# Minibinder mutations against a Thalassotalea RNA 2',3'-cyclic phosphodiesterase

A histidine, with a threonine two places along the chain, marks the site on this target, an RNA 2',3'-cyclic phosphodiesterase from an unclassified Thalassotalea. A 76-residue minibinder was mutated against it, and each candidate was compared with the parent sequence, the best design up to that point. All structures and binding outcomes here came from prediction, and none was measured experimentally.

Target sequence: MRLFFALSPSQDKKQQIEQWRQQHITSLGRPVPSANYHVTLAFIGQVTPSQLPSLIALANNIDNPPIHMTLNTLQCWPKPKVLFLGCQHSDTPIYQLAEQLQQGCRQLGFDIIERQYVPHLTLCRNTAHLPDVDDTIIKTLNLSLSFFDFCLYQSVSSNQGVRYDVLHRWPLTAQQTQ

Starting binder: EINLDKIKLPYPIDPDFEVDEKFIEKLKEVVRKKYPDVKEEKIDFEKLAIYAELKGLPGLYVYDLIDQFVERAKKQ

This is the structural model for those sequences.
């Protein structure tokens, strides 16, 4: 099973993001289907059925506040060839949640060797260059997201492409104490 | 030798990253030749390939990354 932990935007927010992409971003590689929009917390990779209970136990013990973030930057990572929406400033709870999940996965024996977490939502694959978009449009980009749960996703390949299925959800209900 | 823990990966890993299937097959061939006793299904070749490409490792350092993944597979 190809698994990852992520935040799932509401259907309304997915549609809002897709409408913004269609209106302002033209001539791209391969757009991510709007149903697959997510904010990755930890990419686990291949997980056997015998390993799955340990991941569920890890997530059961997470106690983290709700996540609030604003997607207000448009950026590109040339090596992985992804165009994404990012955050100029991100709240501490998303970094705490991602760190706990990644460290927990390392302790379970998964190869989590990246050391930097960057909150982002991928719009397009196979996009090695930032598109030419009017600066005024970028400066007015202000997509607020709120998350009251986090998900374990399975990536499922089919003849119709890649689908991301939610296997499990956990609430984000702790109060921020700092 | 290169300490892989000290090589900073400039990007987080994401399920939307794509990997060349020909590169994955090359990694599998290396493992089959060098570690014939290791079960391939215990090695996450996609993740190995992602790390190799994003770190920009020369071919020599890819073997060190392979050895790390194989060592972890032996502990499972």
């Amino acid at each position: 099973m190809r698994l990852f932990f992520a935040l799932s935007p509401s259907q309304d927010k997915k549609q809002q993001i897709e409408q913004w992409r269609q209106q302002h971003i033209t001539s791209l590689g391969r757009p991510v289907p709007s149903a697959n929009y997510h904010v990755t917390l930890a990419f686990i990779g291949q997980v056997t059925p015998s390993q799955l209970p340990s991941l569920i136990a890890l997530a059961n013990n997470i106690d983290n506040p709700p996540i609030h973030m604003t997607l207000n930057t448009l950026q590109c990572w040339p090596k992985p060839k992804v165009l994404f929406l990012g955050c100029q400033h991100s709240d501490t709870p998303i970094y705490q949640l991602a760190e706990q999940l990644q460290q927990g996965c390392r302790q379970l024996g998964f190869d989590i060797i990246e050391r930097q977490y960057v909150p982002h939502l991928t719009l397009c694959r196979n996009t090695a260059h930032l598109p030419d978009v009017d600066d005024t449009i970028i400066k007015t980009l202000n997509l607020s997201l709120s998350f009251f749960d986090f998900c374990l996703y399975q990536s499922v390949s089919s003849n119709q492409g890649v689908r991301y299925d939610v296997l499990h959800r956990w609430p984000l209900t702790a109060q921020q104490t700092q | 030798e290169i300490n892989l823990d000290k090589i900073k990966l400039p990007y987080p890993i994401d399920p939307d990253f794509e990997v060349d299937e020909k590169f994955i097959e090359k990694l599998k061939e290396v493992v089959r030749k060098k570690y014939p006793d290791v079960k391939e299904e215990k090695i996450d070749f996609e993740k190995l390939a992602i790390y190799a490409e994003l770190k920009g490792l020369p071919g020599l350092y890819v073997y060190d990354l392979i050895d790390q993944f194989v060592e972890r597979a032996k502990k499972q």

At the start, binder loop residues 11–18 reached that histidine, target H120, and the aromatic target residues W77 and F43. The binder's second and third helices met the target loop around D111.

## D14E/D16T

D14E/D16T gave a predicted loss and was dropped. Both aspartates sat in the binder loop. The longer E14 kept the hydrogen bond to target H120 but traded the one to T40 for T122. T16 only packed against target T122 and R125, losing the hydrogen bonds to T122 and Y164 and the salt bridge to R125. The lost charge was a plausible cause, though neither mutation was isolated.

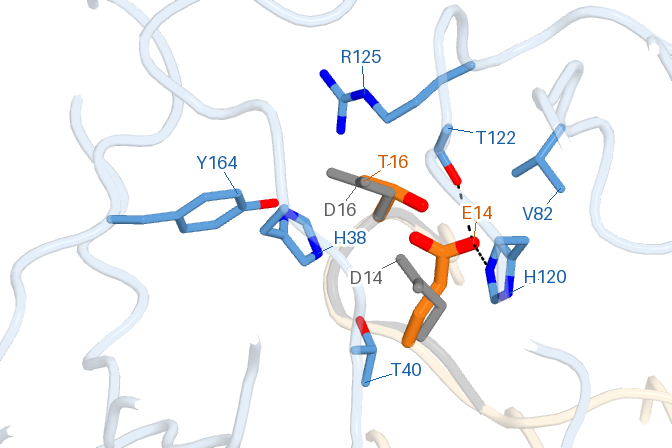
D14E/D16T near target T40, H120, T122 and R125, with old side chains gray, new ones orange and target residues blue. Here and below, any dashes link polar atoms that lie close in one sampled model; the discussion ignores those that don't recur across predictions.

## P12F/D44W

P12F/D44W was strongly disfavored by the calculation, which could not place the binder reliably. In the parent sequence, P12 had rested against target W77 and V118, and D44 had hydrogen-bonded to the backbone of target Q46. Either bulky aromatic may have been too large for its loop position.

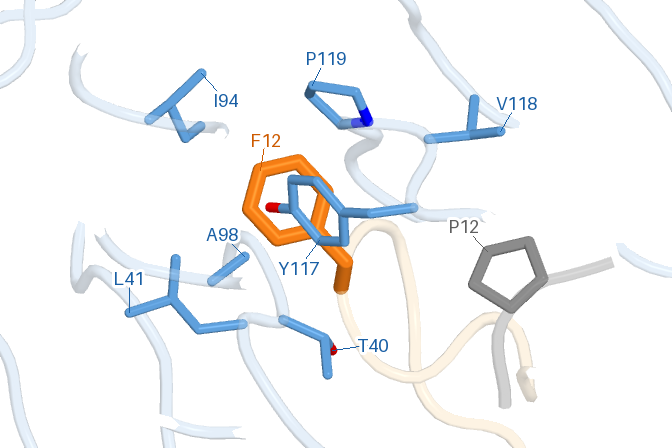
P12F laid onto the earlier design's pose, near target Y117, V118 and P119.

## D14N/P15F

Predicted affinity fell sharply with D14N/P15F, and no dependable binding pose emerged. Asparagine removed the charge facing target T40 and H120. Phenylalanine replaced a compact proline nestled among target F4, H38, T40, F43 and Y164, so crowding was also possible.

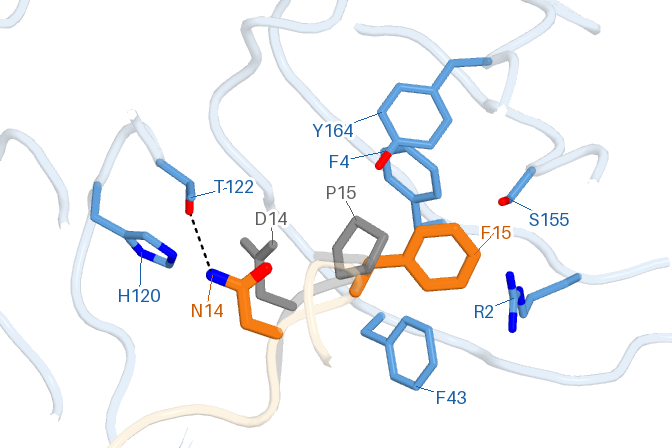
D14N/P15F near target F4, F43, H120 and Y164.

## E1M/P10K

E1M/P10K was a better predicted binder and became the parent sequence. Neither loop position touched the target consistently before or after, and binder P15 even lost its packing against target H38 and Y164. The contacts did not explain the gain.

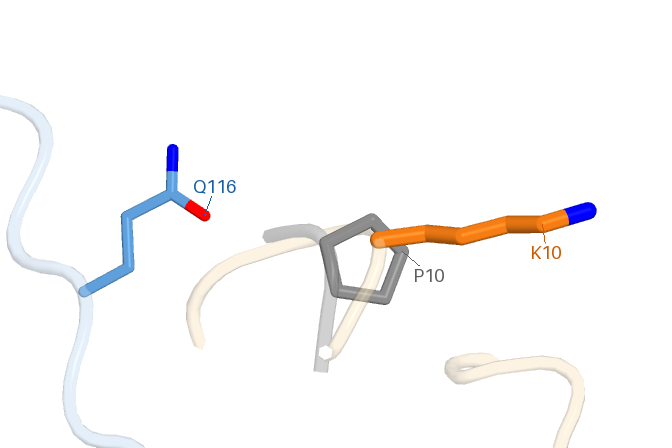
P10K near target Q116.

## D14H/E18Q

D14H/E18Q brought a large predicted loss, with the binder's placement left uncertain. D14 had hydrogen-bonded to target T40 and H120, and E18 had formed salt bridges with target R30 and R125. Removing both negative charges probably suited this arginine-bearing surface poorly, though their separate effects were unknown.

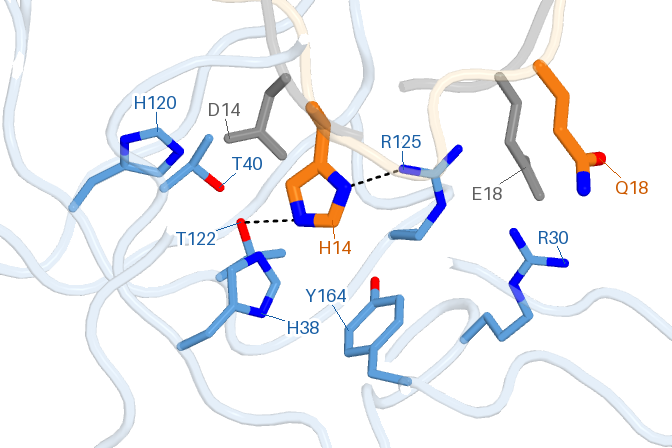
D14H/E18Q near target R30, T40, H120 and R125.

## I50M

Predicted affinity rose with I50M, which was carried forward. In the binder's second helix, isoleucine had only grazed target F43, whereas methionine packed against it. The longer, flexible side chain probably reached the ring more easily. The gain came even though binder P12 lost contact with target V118.

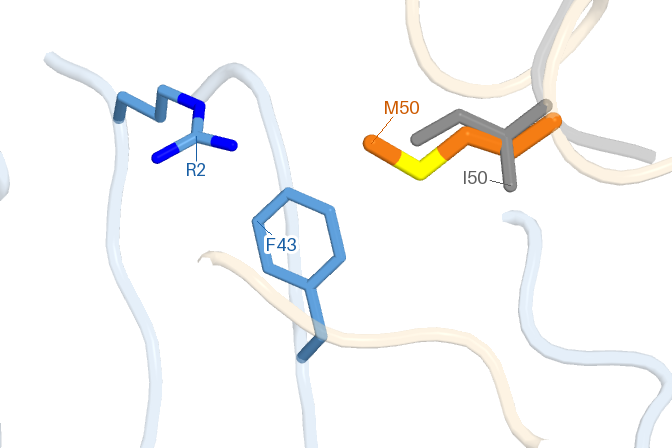
I50M near target F43 and R2.

## I7L/Y63Q

The calculation favored I7L/Y63Q, and it became the parent sequence. Neither position, one in the loop and one in the third helix, made lasting contact with the target before or after. Elsewhere, binder P12 regained target V118 and binder Y51 packed against target E114, while binder Y11 left target K79 and Y51 lost its hydrogen bond to the target D111 backbone. Any benefit was presumably indirect.

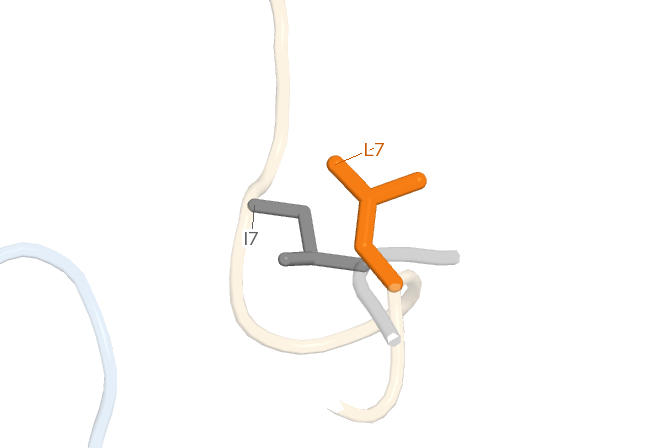
I7L, with no target residue close enough to be drawn.

## D14G/Y51F

D14G/Y51F was expected to be a weaker binder. Glycine gave up the hydrogen bonds to target T40 and H120. In the second helix, F51 packed against target D111 and I113 but lacked the hydroxyl for tyrosine's hydrogen bonds to E114 and the I113 backbone. Both mutations thus removed polar contacts, and either could have contributed.

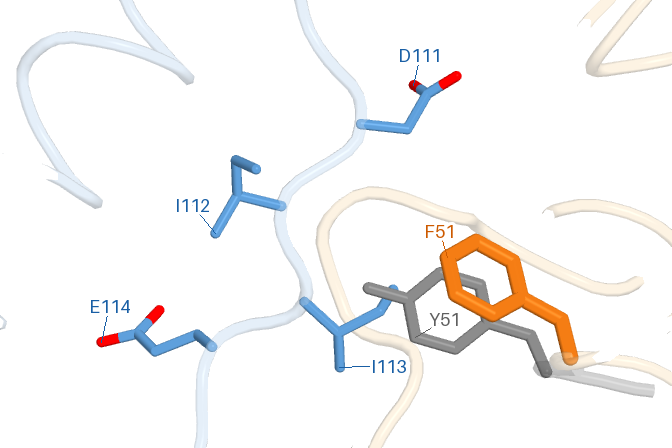
Y51F near target D111, I113 and E114.

## Y51F/E53T

Y51F/E53T was a much poorer predicted binder. F51 again lost the hydrogen bonds to target I113 and E114. In the same helix, E53 had only brushed target K79, and T53 hydrogen-bonded to it through the backbone. That bond evidently did not compensate, and removing a negative charge near the lysine may have added to the cost.

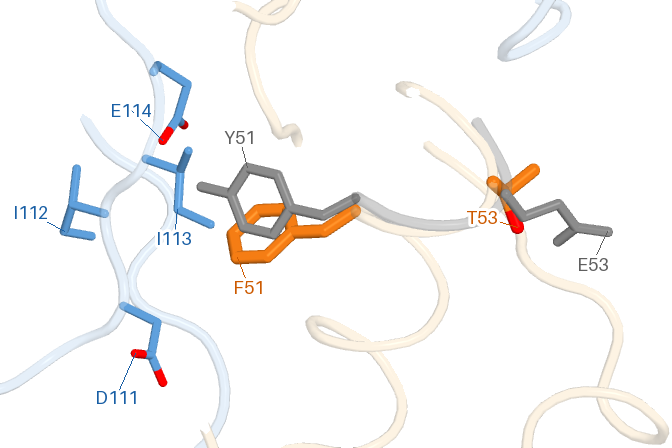
Y51F/E53T, with target D111, I112, I113 and E114 drawn.

## P15A/K55R

The calculation disfavored P15A/K55R. A15 kept the backbone hydrogen bond to target R2 and the packing against F4 and F43, and it gained contact with Y164 while losing T40. Position 55, in the second helix, had no consistent target contact as lysine or arginine. Proline's rigidity may have helped shape the loop, but this pair could not establish that.

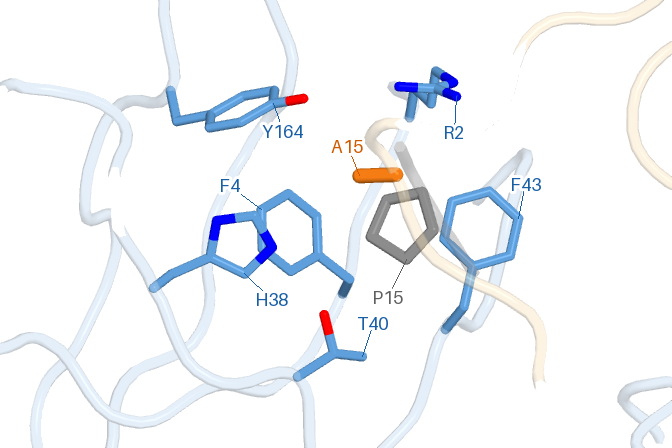
P15A near target R2, F4, T40, F43 and Y164.

## P12E

P12E alone produced a large predicted loss. Glutamate kept proline's packing against target W77 and V118 and added contacts, including a salt bridge to R115 and a hydrogen bond to the V118 backbone. However, binder D5 lost its own salt bridge to target R115, and binder I13 and K47 lost hydrogen bonds to target E114 and F43. Like the P12F/D44W result, this suggested that a small, rigid, nonpolar residue suited the position.

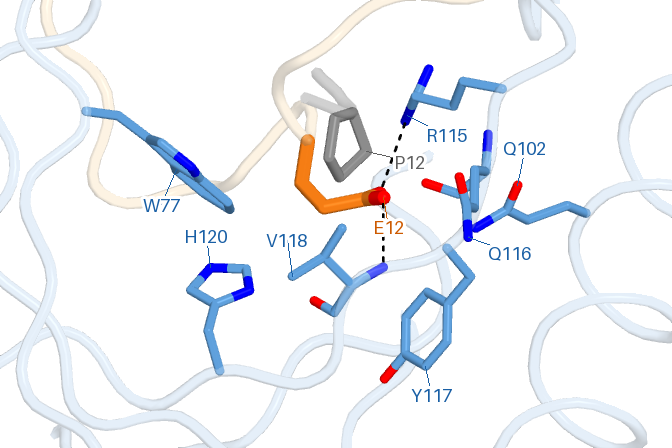
P12E near target W77, R115, V118 and H120.

## Y51F

With Y51F by itself, predicted affinity fell. The ring still packed against target I113 and now met D111, but the hydrogen bonds to E114 and the I113 backbone disappeared. Binder D5, P12 and I13 also lost contacts with target R115, V118 and E114, respectively. The hydroxyl therefore seemed to help hold this stretch of the target against the binder.

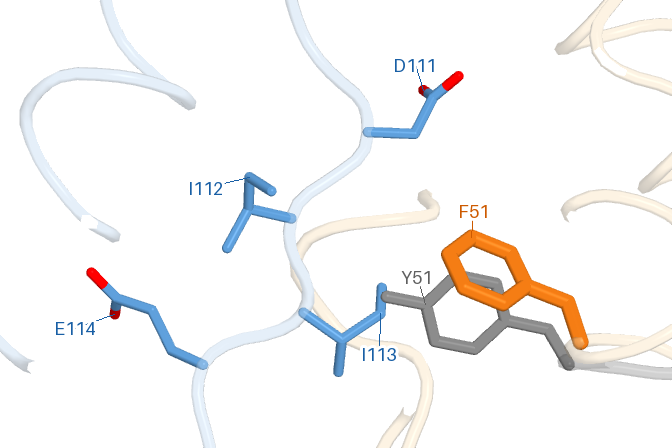
Y51F near target D111, I112, I113 and E114.

## E53T

E53T on its own was a poorer predicted binder. Both side chains only skimmed target K79, so direct contacts offered little explanation. Threonine may have weakened a longer-range attraction to the lysine or, being branched near the backbone, suited the helix less well. Separate costs at 51 and 53 fitted the larger predicted loss of Y51F/E53T.

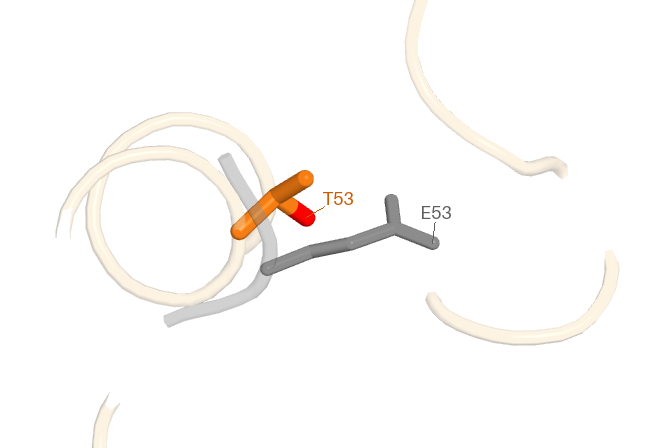
E53T, with no target residue near enough to be drawn.

## K10Y/E18D

K10Y/E18D resulted in a predicted loss. In the loop, Y10 gave up lysine's marginal contact with target V118. The shorter D18 kept the salt bridge to target R30 and formed one with R125, where glutamate had packed. Binder D5 lost its bridge to target R115, but the contacts did not show which mutation was responsible.

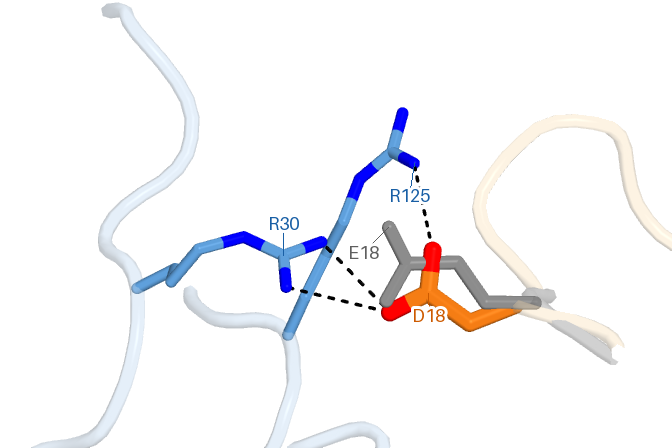
E18D near target R30 and R125.

## D5E/F17M

D5E/F17M was expected to bind more weakly than the parent sequence. E5 preserved the salt bridge to target R115 and added packing there. Further along the loop, M17 still touched target W77 and P80 but no longer reached V82. A flat ring may have filled this hydrophobic patch better, although F17M was not tested alone.

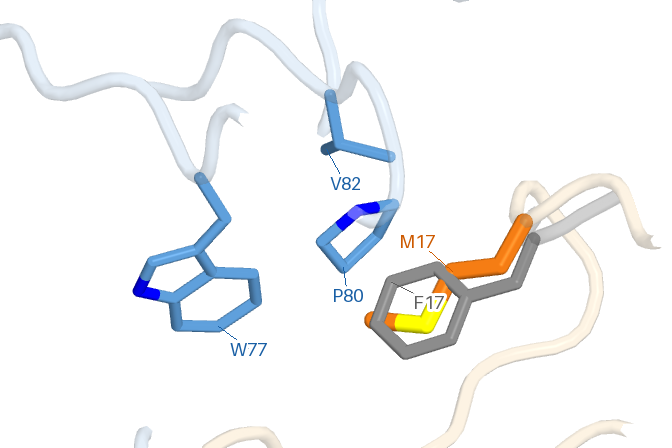
F17M near target W77, P80 and V82.

## Q68V

Q68V was disfavored by the calculation. Glutamine in the third helix had lightly touched target I113, and valine made no lasting contact. Elsewhere, binder P12 lost its packing against target V118 and binder K47 against target F43, while binder Y11 gained target P78 and K79. These shifts gave no clear cause, though valine's low helix propensity may have mattered.

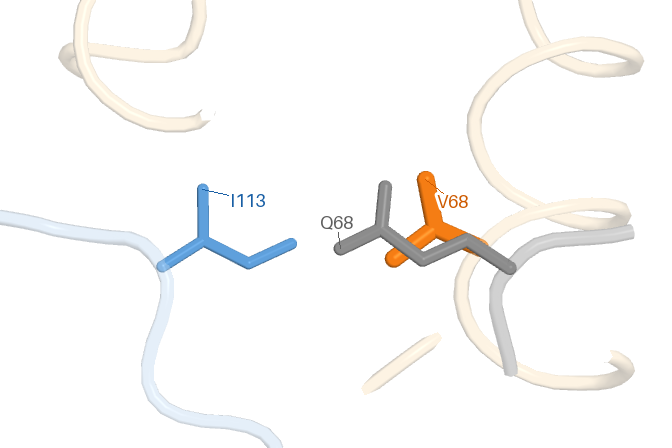
Q68V near target I113.

## The resulting design

The best design carried E1M/I7L/P10K/I50M/Y63Q. It was a far better predicted binder than the start, and its interface was modelled with confidence.

Final binder: MINLDKLKLKYPIDPDFEVDEKFIEKLKEVVRKKYPDVKEEKIDFEKLAMYAELKGLPGLYVQDLIDQFVERAKKQ

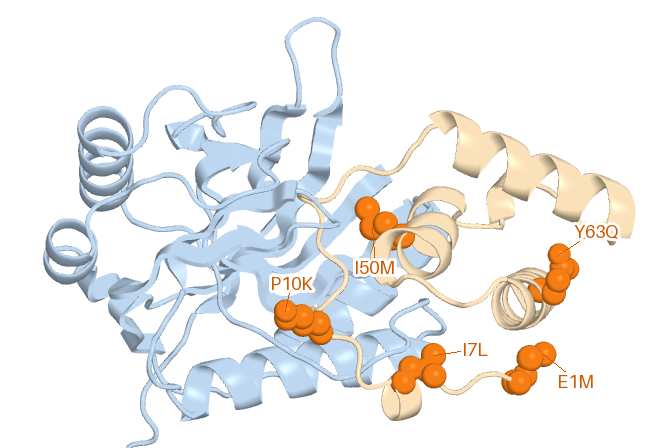
The whole final complex, with the target pale blue, the binder pale orange and side chains that differ from the start as orange spheres.

## What the target wants from a binder

The predictions favored a loop that combined compact, aromatic and acidic residues. Binder Y11, P12 and F17 covered the surface around target W77, while I13 and P15 packed against target F43. Binder D14 hydrogen-bonded to target T40 and H120, D16 engaged target T122, R125 and Y164, and E18 and D5 paired with target R30 and R115. Every candidate that altered these acids, P15 or F17 fared worse, but always with two mutations at once, so the individual requirements remained uncertain.

Single mutations gave the clearest guidance. They favored proline at binder position 12, a long hydrophobic methionine at 50 to reach target F43, and tyrosine at 51 for its hydrogen bonds to target I113 and E114. Binder D44, E46, K47 and R72 supplied further polar contacts and L54 and F69 further packing, but none was tested alone.

The calculation argued against glutamate at 12, loss of the hydroxyl at 51, and threonine at 53 or valine at 68 in the helices. With less certainty, it also disfavored bulky aromatics in place of prolines 12 and 15, and neutral residues in place of the loop's acids at 14, 16 and 18.